# Interface mutations in an antibody Fv against a bacterial DUF4242 domain-containing protein

The target is a bacterial DUF4242 domain-containing protein: MQKYMVSHQLPSGLTREQICQVAEASQQGPEVLGYRSFINLSEGKAFCVLEADSREALAAWFDKLELPYDDIIPVEFEGERGVIEEVMALSTT

Starting Fv, numbered sequentially along each chain: VH: QVQLVQSGAEVKKPGASVKVSCKASGYNFDFLAMHWVRQAPGQGLEWMGYINPRFGFTKYNEKFKGKATMTSDTSASTAYMELSSLRSDDTAVYYCARYGDDYYAFAYWGQGTTVTVSS VL: DIVMTQSPSTLSASVGDRVTITCKASQSVYDDLAWYQQKPGKAPKLLISDASTLQSGVPSRFSGSGSGTEFTLTISSLQPDDFATYFCQQNYLVPYTFGQGTKLEIK

Structure prediction before any mutation:
Amino acid sequence: MQKYMVSHQLPSGLTREQICQVAEASQQGPEVLGYRSFINLSEGKAFCVLEADSREALAAWFDKLELPYDDIIPVEFEGERGVIEEVMALSTT
Amino acid sequence: QVQLVQSGAEVKKPGASVKVSCKASGYNFDFLAMHWVRQAPGQGLEWMGYINPRFGFTKYNEKFKGKATMTSDTSASTAYMELSSLRSDDTAVYYCARYGDDYYAFAYWGQGTTVTVSS
Amino acid sequence: DIVMTQSPSTLSASVGDRVTITCKASQSVYDDLAWYQQKPGKAPKLLISDASTLQSGVPSRFSGSGSGTEFTLTISSLQPDDFATYFCQQNYLVPYTFGQGTKLEIK
């Protein structure tokens, strides 16, 4: 599986409970695994990192769950506290 | 018991518009998207898109972008599809449909709304 | 768009026959395939979800099989109520697409 960064526009009025319900869905399917999310409800924006076999598979997963998204971008490099590392494809065992 | 009840048949002239309604009952309307599917006379089924009432998100089949507009009224538990600039090839039966509870296939269908476009 | 091709387009059979309808996808749709039955003037009725899962209230003579690009709907012993048009549908990628239909007629 590869990492993908996904951007979301969120409608006003979403609650923490609703976001938690969506996040739980990302941990239940074998096709997609949620890795990390960055969410600002008041500004209506979220950026999520998910693992999937392809951009196509991730788009299909969002569409099947009827969840909004704007962009899906493969992650080539990942930085943490100023250290940049190349992202390696994950084994699916 | 889930029910989808659509508005009645419409006869329109080319260039007009039509708005088809789909009233849902037996479930929480907000929690599941409403899909629209068309069937032209003697032809197969075409998926047109959906509206997610909870978020207001719509997804359209590219074929119907600019032709169809999907909206909803949560207080009335009703989804709408408006077709604009009608042409004779828009003549079809239009269905609303919803996924089953634990699977991604259309378990629930409205009865269909026949839209006839003729001069 | 994923093209779904059904065969045959028309099938004539007698009550009691075993019938098979095939659906082919232009690319893998994994198990994201549904089968519907439609009678004239009626909405489609879901028979099979996820390629092989029989829906509640659907007679056990109906079965679905296959994965990836090739799928089969089988009616083990045809009944009078089974004369209808059958559609497959992939729900893997938007736009979701249907096969052109197979009309099952009484011989």

All structures and binding outcomes here come from computation, and none has been measured.

## Step 1: light p.Val94Thr

Light p.Val94Thr far outperforms the starting design in silico. In CDR-L3, valine only rests against target Asp63. Threonine keeps that fit and adds side-chain and backbone hydrogen bonds to it, while light Tyr92 gains contact with target Glu56. A similar shape with a hydroxyl probably suits the carboxylate better. This variant becomes the reference, the running best on which later mutations are made.

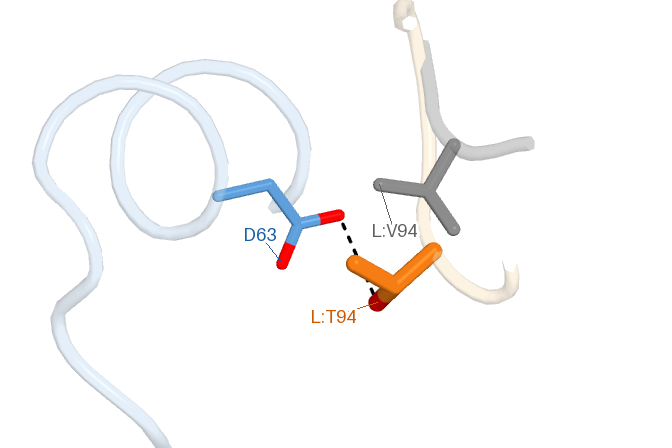
Light p.Val94Thr beside target Asp63, with the old side chain gray, the new one orange and the target blue. Dashes in these pictures mark polar contacts in a single prediction; the text follows the consensus of the predictions, so the two can differ.

## Step 2: heavy p.Ala33Gly/p.Thr58Ile

Heavy p.Ala33Gly/p.Thr58Ile is predicted to destabilize the complex and is dropped. In CDR-H1, Gly33 keeps alanine's backbone hydrogen bond to target Glu66 but loses its packing there, and heavy Tyr99 also stops packing against that glutamate. Heavy Thr58 only grazes target Pro68, and isoleucine finds no lasting partner.

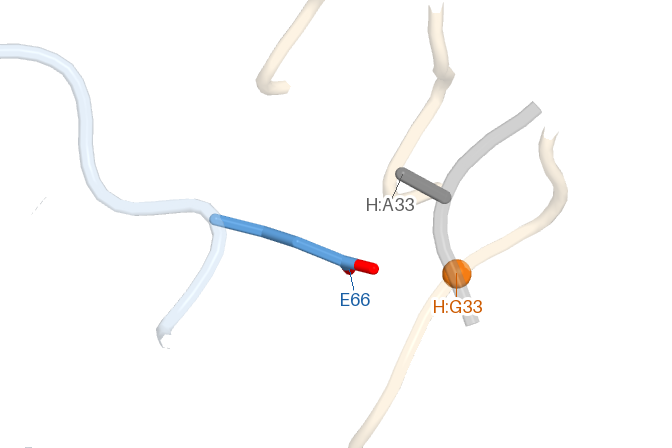
Heavy p.Ala33Gly with target Glu66.

## Step 3: heavy p.Ala33Gly

Alone, heavy p.Ala33Gly also underperforms the reference in silico, so it needs no help from Ile58 to do harm. Heavy Asn52 gains a hydrogen bond to target Glu66, but heavy Tyr50 loses one to the target Leu67 backbone. Removing the methyl that lies against Glu66 seems a poor trade in this background, and alanine stays.

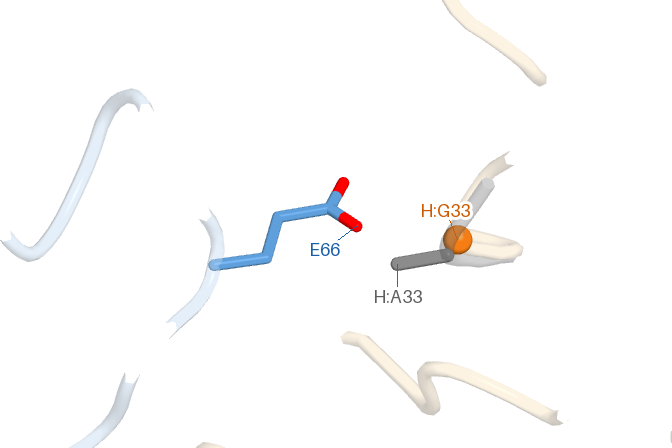
Heavy p.Ala33Gly next to target Glu66.

## Step 4: heavy p.Phe57Ile / light p.Thr94Ser

Combining heavy p.Phe57Ile with light p.Thr94Ser is predicted to destabilize the complex greatly, and neither is kept. In the reference, the CDR-H2 ring of Phe57 covers target Pro11, Leu14, Leu67 and Pro68, while light Thr94 holds target Asp63. Isoleucine may cover that hydrophobic patch poorly, and serine lacks threonine's methyl. The variant cannot be placed reliably, so both explanations are guesses.

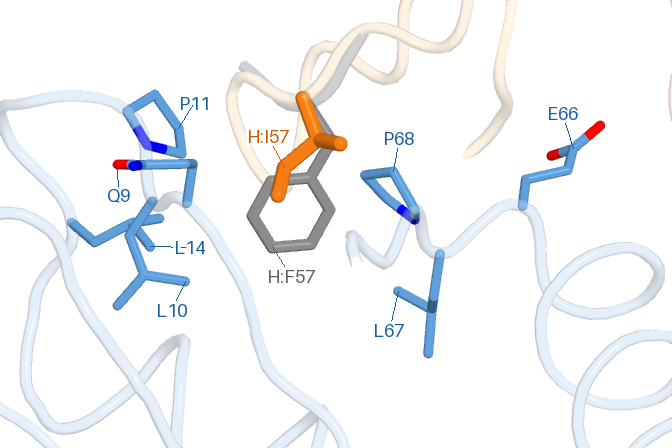
Heavy p.Phe57Ile laid onto the reference pose, near target Pro11, Leu14, Leu67 and Pro68.

## Step 5: heavy p.Phe55Leu

Heavy p.Phe55Leu roughly matches the reference in silico. Leucine still touches target Leu14 and Gln18 but misses Val22. Heavy Ala33 and Arg54 lose backbone hydrogen bonds, while heavy Phe57 picks up target Leu10. A smaller hydrophobic residue appears tolerable at this CDR-H2 site, though phenylalanine stays.

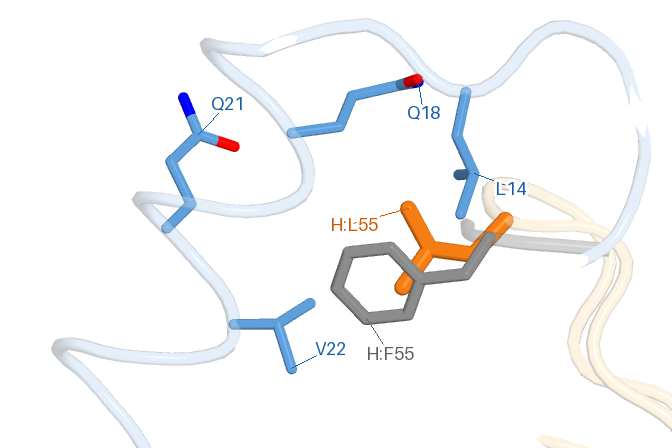
Heavy p.Phe55Leu among target Leu14, Gln18, Gln21 and Val22.

## Step 6: heavy p.Phe57Ile / light p.Tyr96Ala

With heavy p.Phe57Ile and light p.Tyr96Ala, the Fv underperforms by a wide margin in silico, so the reference stands. The pair removes both the ring over the hydrophobic patch and the tyrosine that hydrogen-bonds to the target Asp63 backbone. No trustworthy pose emerges. Ile57 is shared with step 4, which makes it a suspect, but it is never tested alone.

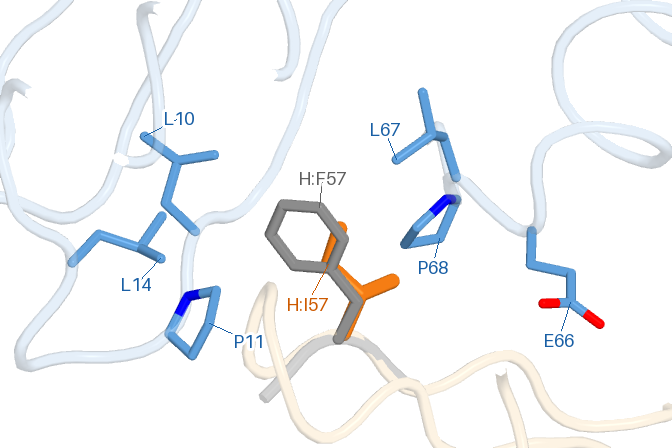
Heavy p.Phe57Ile superimposed on the reference pose, with target Leu10, Pro11, Leu14, Leu67 and Pro68.

## Step 7: heavy p.Arg54Ser

Heavy p.Arg54Ser is predicted to destabilize the complex and is set aside. The backbone hydrogen bond to target Gln18 survives, but the bond to target Gln21 disappears. Serine is presumably too short to reach it.

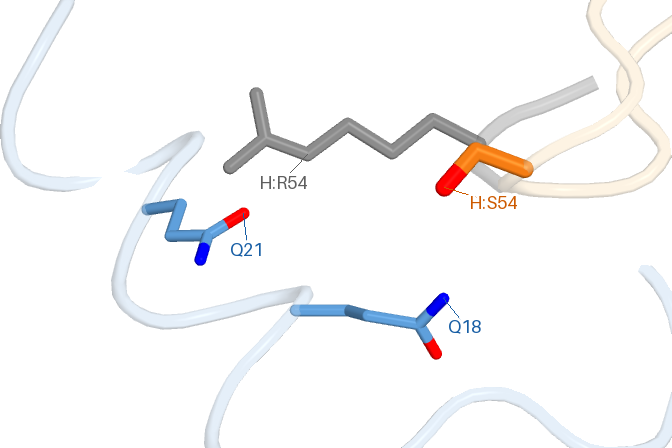
Heavy p.Arg54Ser with target Gln18 and Gln21.

## Step 8: heavy p.Asn52Tyr/p.Thr58Ile

Heavy p.Asn52Tyr/p.Thr58Ile is predicted to stabilize the complex greatly and becomes the reference. Heavy Asn52 hydrogen-bonds to the target Glu66 backbone, whereas tyrosine packs against that residue. Heavy Ile58, like threonine, only brushes target Pro68.

There are losses too: heavy Ala33 and light Tyr96 give up their hydrogen bonds, and heavy Phe57 leaves target Leu14. Broad aromatic packing may outweigh these, but the credit cannot be divided between the mutations.

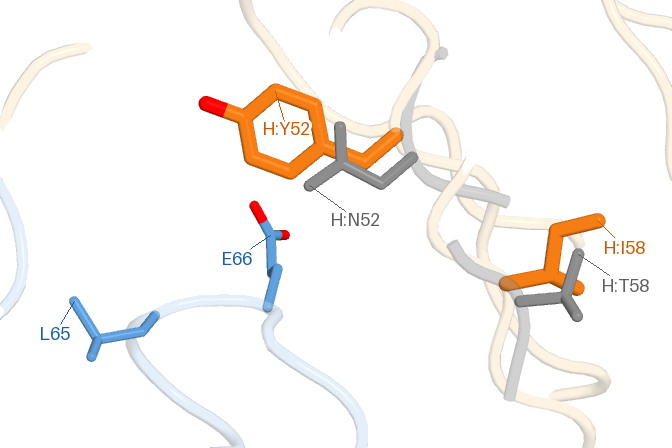
Heavy p.Asn52Tyr/p.Thr58Ile with target Leu65 and Glu66.

## Step 9: heavy p.Ala33Gly

On this background, heavy p.Ala33Gly leaves predicted stability about unchanged and is not adopted. Glycine again gives up packing against target Glu66, but now restores a backbone hydrogen bond to it that the reference lacks. Heavy Tyr99 also gains contacts with target Asp63 and Lys64. These gains plausibly offset the cost seen in step 3.

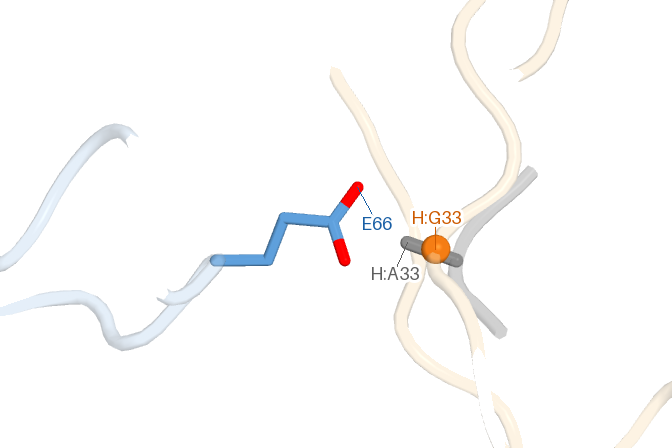
Heavy p.Ala33Gly facing target Glu66.

## Step 10: heavy p.Tyr50Asn / light p.Tyr30Arg

Heavy p.Tyr50Asn together with light p.Tyr30Arg underperforms severely in silico and is discarded. In the reference, heavy Tyr50 lies against target Glu66 and bonds to the backbone of Glu66 and Leu67, while light Tyr30 hardly reaches target Glu56. Tyr50 thus has more to lose, although without a dependable pose the cause remains open.

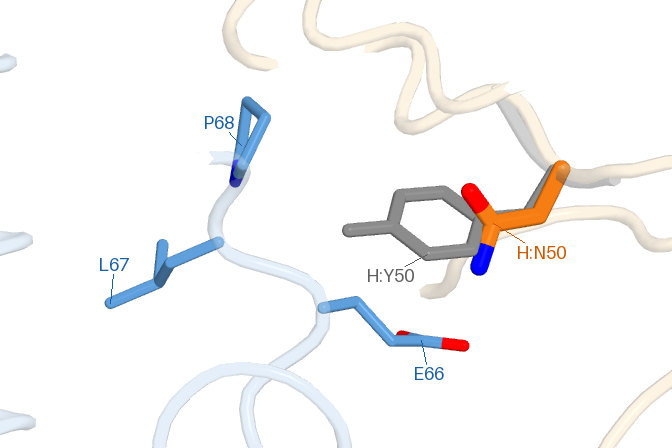
Heavy p.Tyr50Asn with target Glu66, Leu67 and Pro68.

## Step 11: heavy p.Tyr99Trp/p.Tyr103Lys

The CDR-H3 pair heavy p.Tyr99Trp/p.Tyr103Lys performs about level with the reference in silico and is not kept. Tryptophan retains the packing against target Glu66 and extends it to Lys64, without evident benefit. Neither tyrosine nor lysine at heavy position 103 makes steady contact, which may explain the tolerance there.

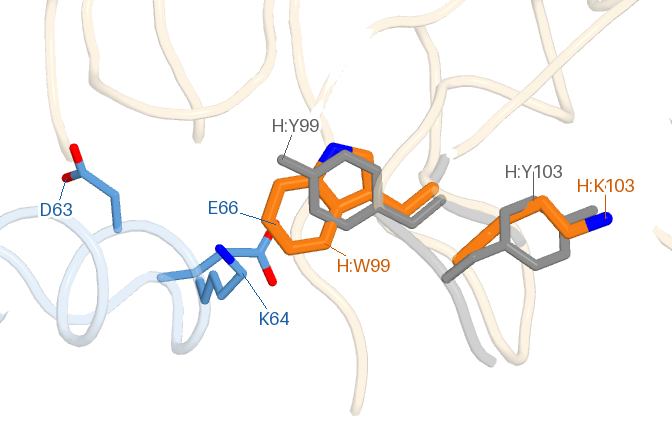
Heavy p.Tyr99Trp/p.Tyr103Lys with target Asp63, Lys64 and Glu66.

## Step 12: heavy p.Tyr52Phe/p.Phe55Tyr

Heavy p.Tyr52Phe/p.Phe55Tyr is predicted to destabilize the complex sharply and is rejected. Heavy Phe52 still rests on target Glu66. Heavy Tyr55 keeps target Leu14, Gln18 and Val22, and trades packing against Gln21 for a hydrogen bond. The contacts do not explain so large a drop. Burying a hydroxyl at 55 could be costly, as could removing the one at 52.

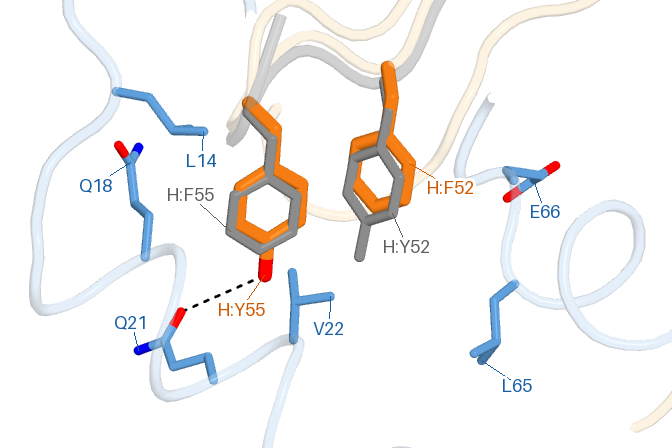
Heavy p.Tyr52Phe/p.Phe55Tyr with target Leu14, Gln18, Gln21, Val22 and Glu66.

## Step 13: heavy p.Tyr99Trp / light p.Tyr30Asp

Predicted stability hardly moves with heavy p.Tyr99Trp and light p.Tyr30Asp, so the reference holds. Tryptophan here hydrogen-bonds to target Glu66 in place of tyrosine's packing. Light Asp30 loses a contact with target Glu56 that is marginal to begin with.

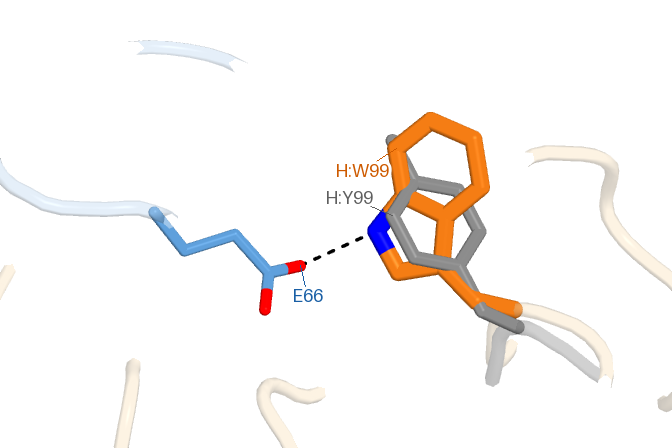
Heavy p.Tyr99Trp beside target Glu66.

## Step 14: heavy p.Leu32His/p.Ala33Gly

Heavy p.Leu32His/p.Ala33Gly outperforms the reference in silico and replaces it. Histidine just reaches target Glu66, where leucine has no steady contact. Glycine swaps packing for its backbone bond to Glu66, and heavy Tyr99 again engages the target Asp63 backbone and Lys64. Heavy Tyr50 loses its bond to the Glu66 backbone.

Since glycine alone is neutral in step 9, histidine appears to supply the advantage, at least beside glycine. Its faint contact does not reveal how.

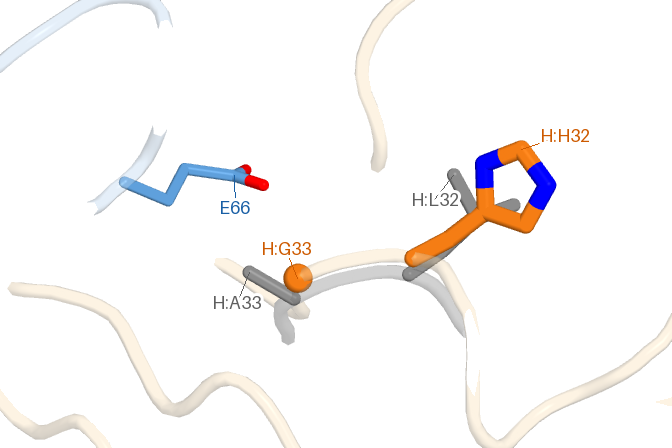
Heavy p.Leu32His/p.Ala33Gly with target Glu66.

## Step 15: heavy p.His35Asn/p.Tyr99Arg

Heavy p.His35Asn/p.Tyr99Arg roughly ties with the reference in silico and is not carried forward. Arginine adds a salt bridge to target Glu66 and a bond to the target Lys64 backbone. Asparagine, however, loses histidine's hydrogen bond to Glu66, and heavy Tyr52 loses its packing there. The gains and losses may cancel.

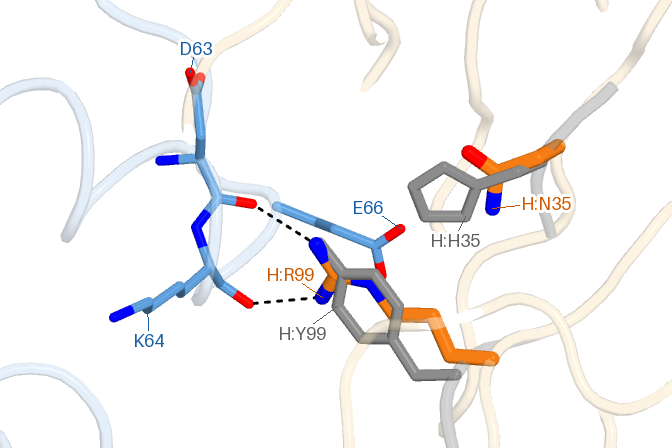
Heavy p.His35Asn/p.Tyr99Arg with target Asp63, Lys64 and Glu66.

## Step 16: heavy p.Tyr50Lys

Heavy p.Tyr50Lys is predicted to destabilize the complex severely, so tyrosine stays. Its ring sits against target Glu66 and Pro68, and it hydrogen-bonds to the Leu67 backbone. The lysine variant has no reliable pose. A positive charge near the glutamate apparently cannot replace the ring and hydroxyl, a reading that also fits asparagine in step 10.

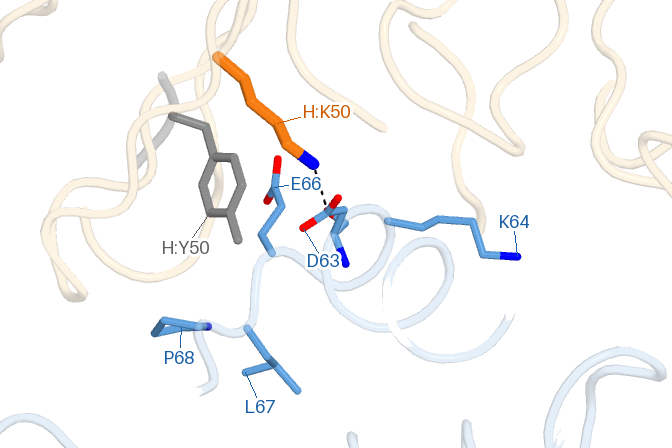
Heavy p.Tyr50Lys with target Asp63, Lys64, Glu66, Leu67 and Pro68.

## What this target wants from a binder

The best design comes from step 14 and far outperforms the start in silico. It carries heavy p.Leu32His/p.Ala33Gly/p.Asn52Tyr/p.Thr58Ile and light p.Val94Thr.

Its sequence: VH: QVQLVQSGAEVKKPGASVKVSCKASGYNFDFHGMHWVRQAPGQGLEWMGYIYPRFGFIKYNEKFKGKATMTSDTSASTAYMELSSLRSDDTAVYYCARYGDDYYAFAYWGQGTTVTVSS VL: DIVMTQSPSTLSASVGDRVTITCKASQSVYDDLAWYQQKPGKAPKLLISDASTLQSGVPSRFSGSGSGTEFTLTISSLQPDDFATYFCQQNYLTPYTFGQGTKLEIK

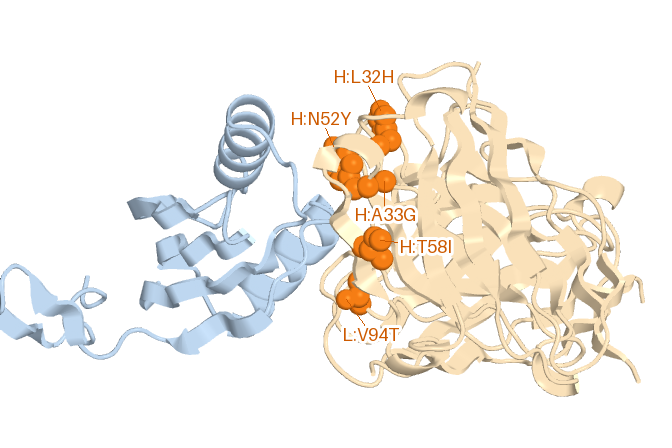
The whole final complex, with the target pale blue, the binder pale orange and side chains that differ from the start as orange spheres.

The predictions favor surrounding target Glu66 with tyrosines at heavy 50 and 52 and hydrogen bonds from heavy His35 and the Gly33 backbone. That glycine is favored only alongside heavy His32. Heavy 99 accepts other large side chains in the pairs tried.

On the neighboring hydrophobic patch, they favor heavy Phe57 and a nonpolar phenylalanine or leucine at heavy 55, with the long heavy Arg54 reaching target Gln21. The charged target helix calls for polar partners: light Thr94 and heavy Lys59 for Asp63, light Asp32 for Lys64, and light Gln27 and Tyr92 for Glu56.

The predictions disfavor lysine at heavy 50, serine at heavy 54 and valine at light 94. Heavy Ile57, heavy Asn50 and the heavy Phe52/Tyr55 combination also look risky, though that evidence comes only from paired mutations.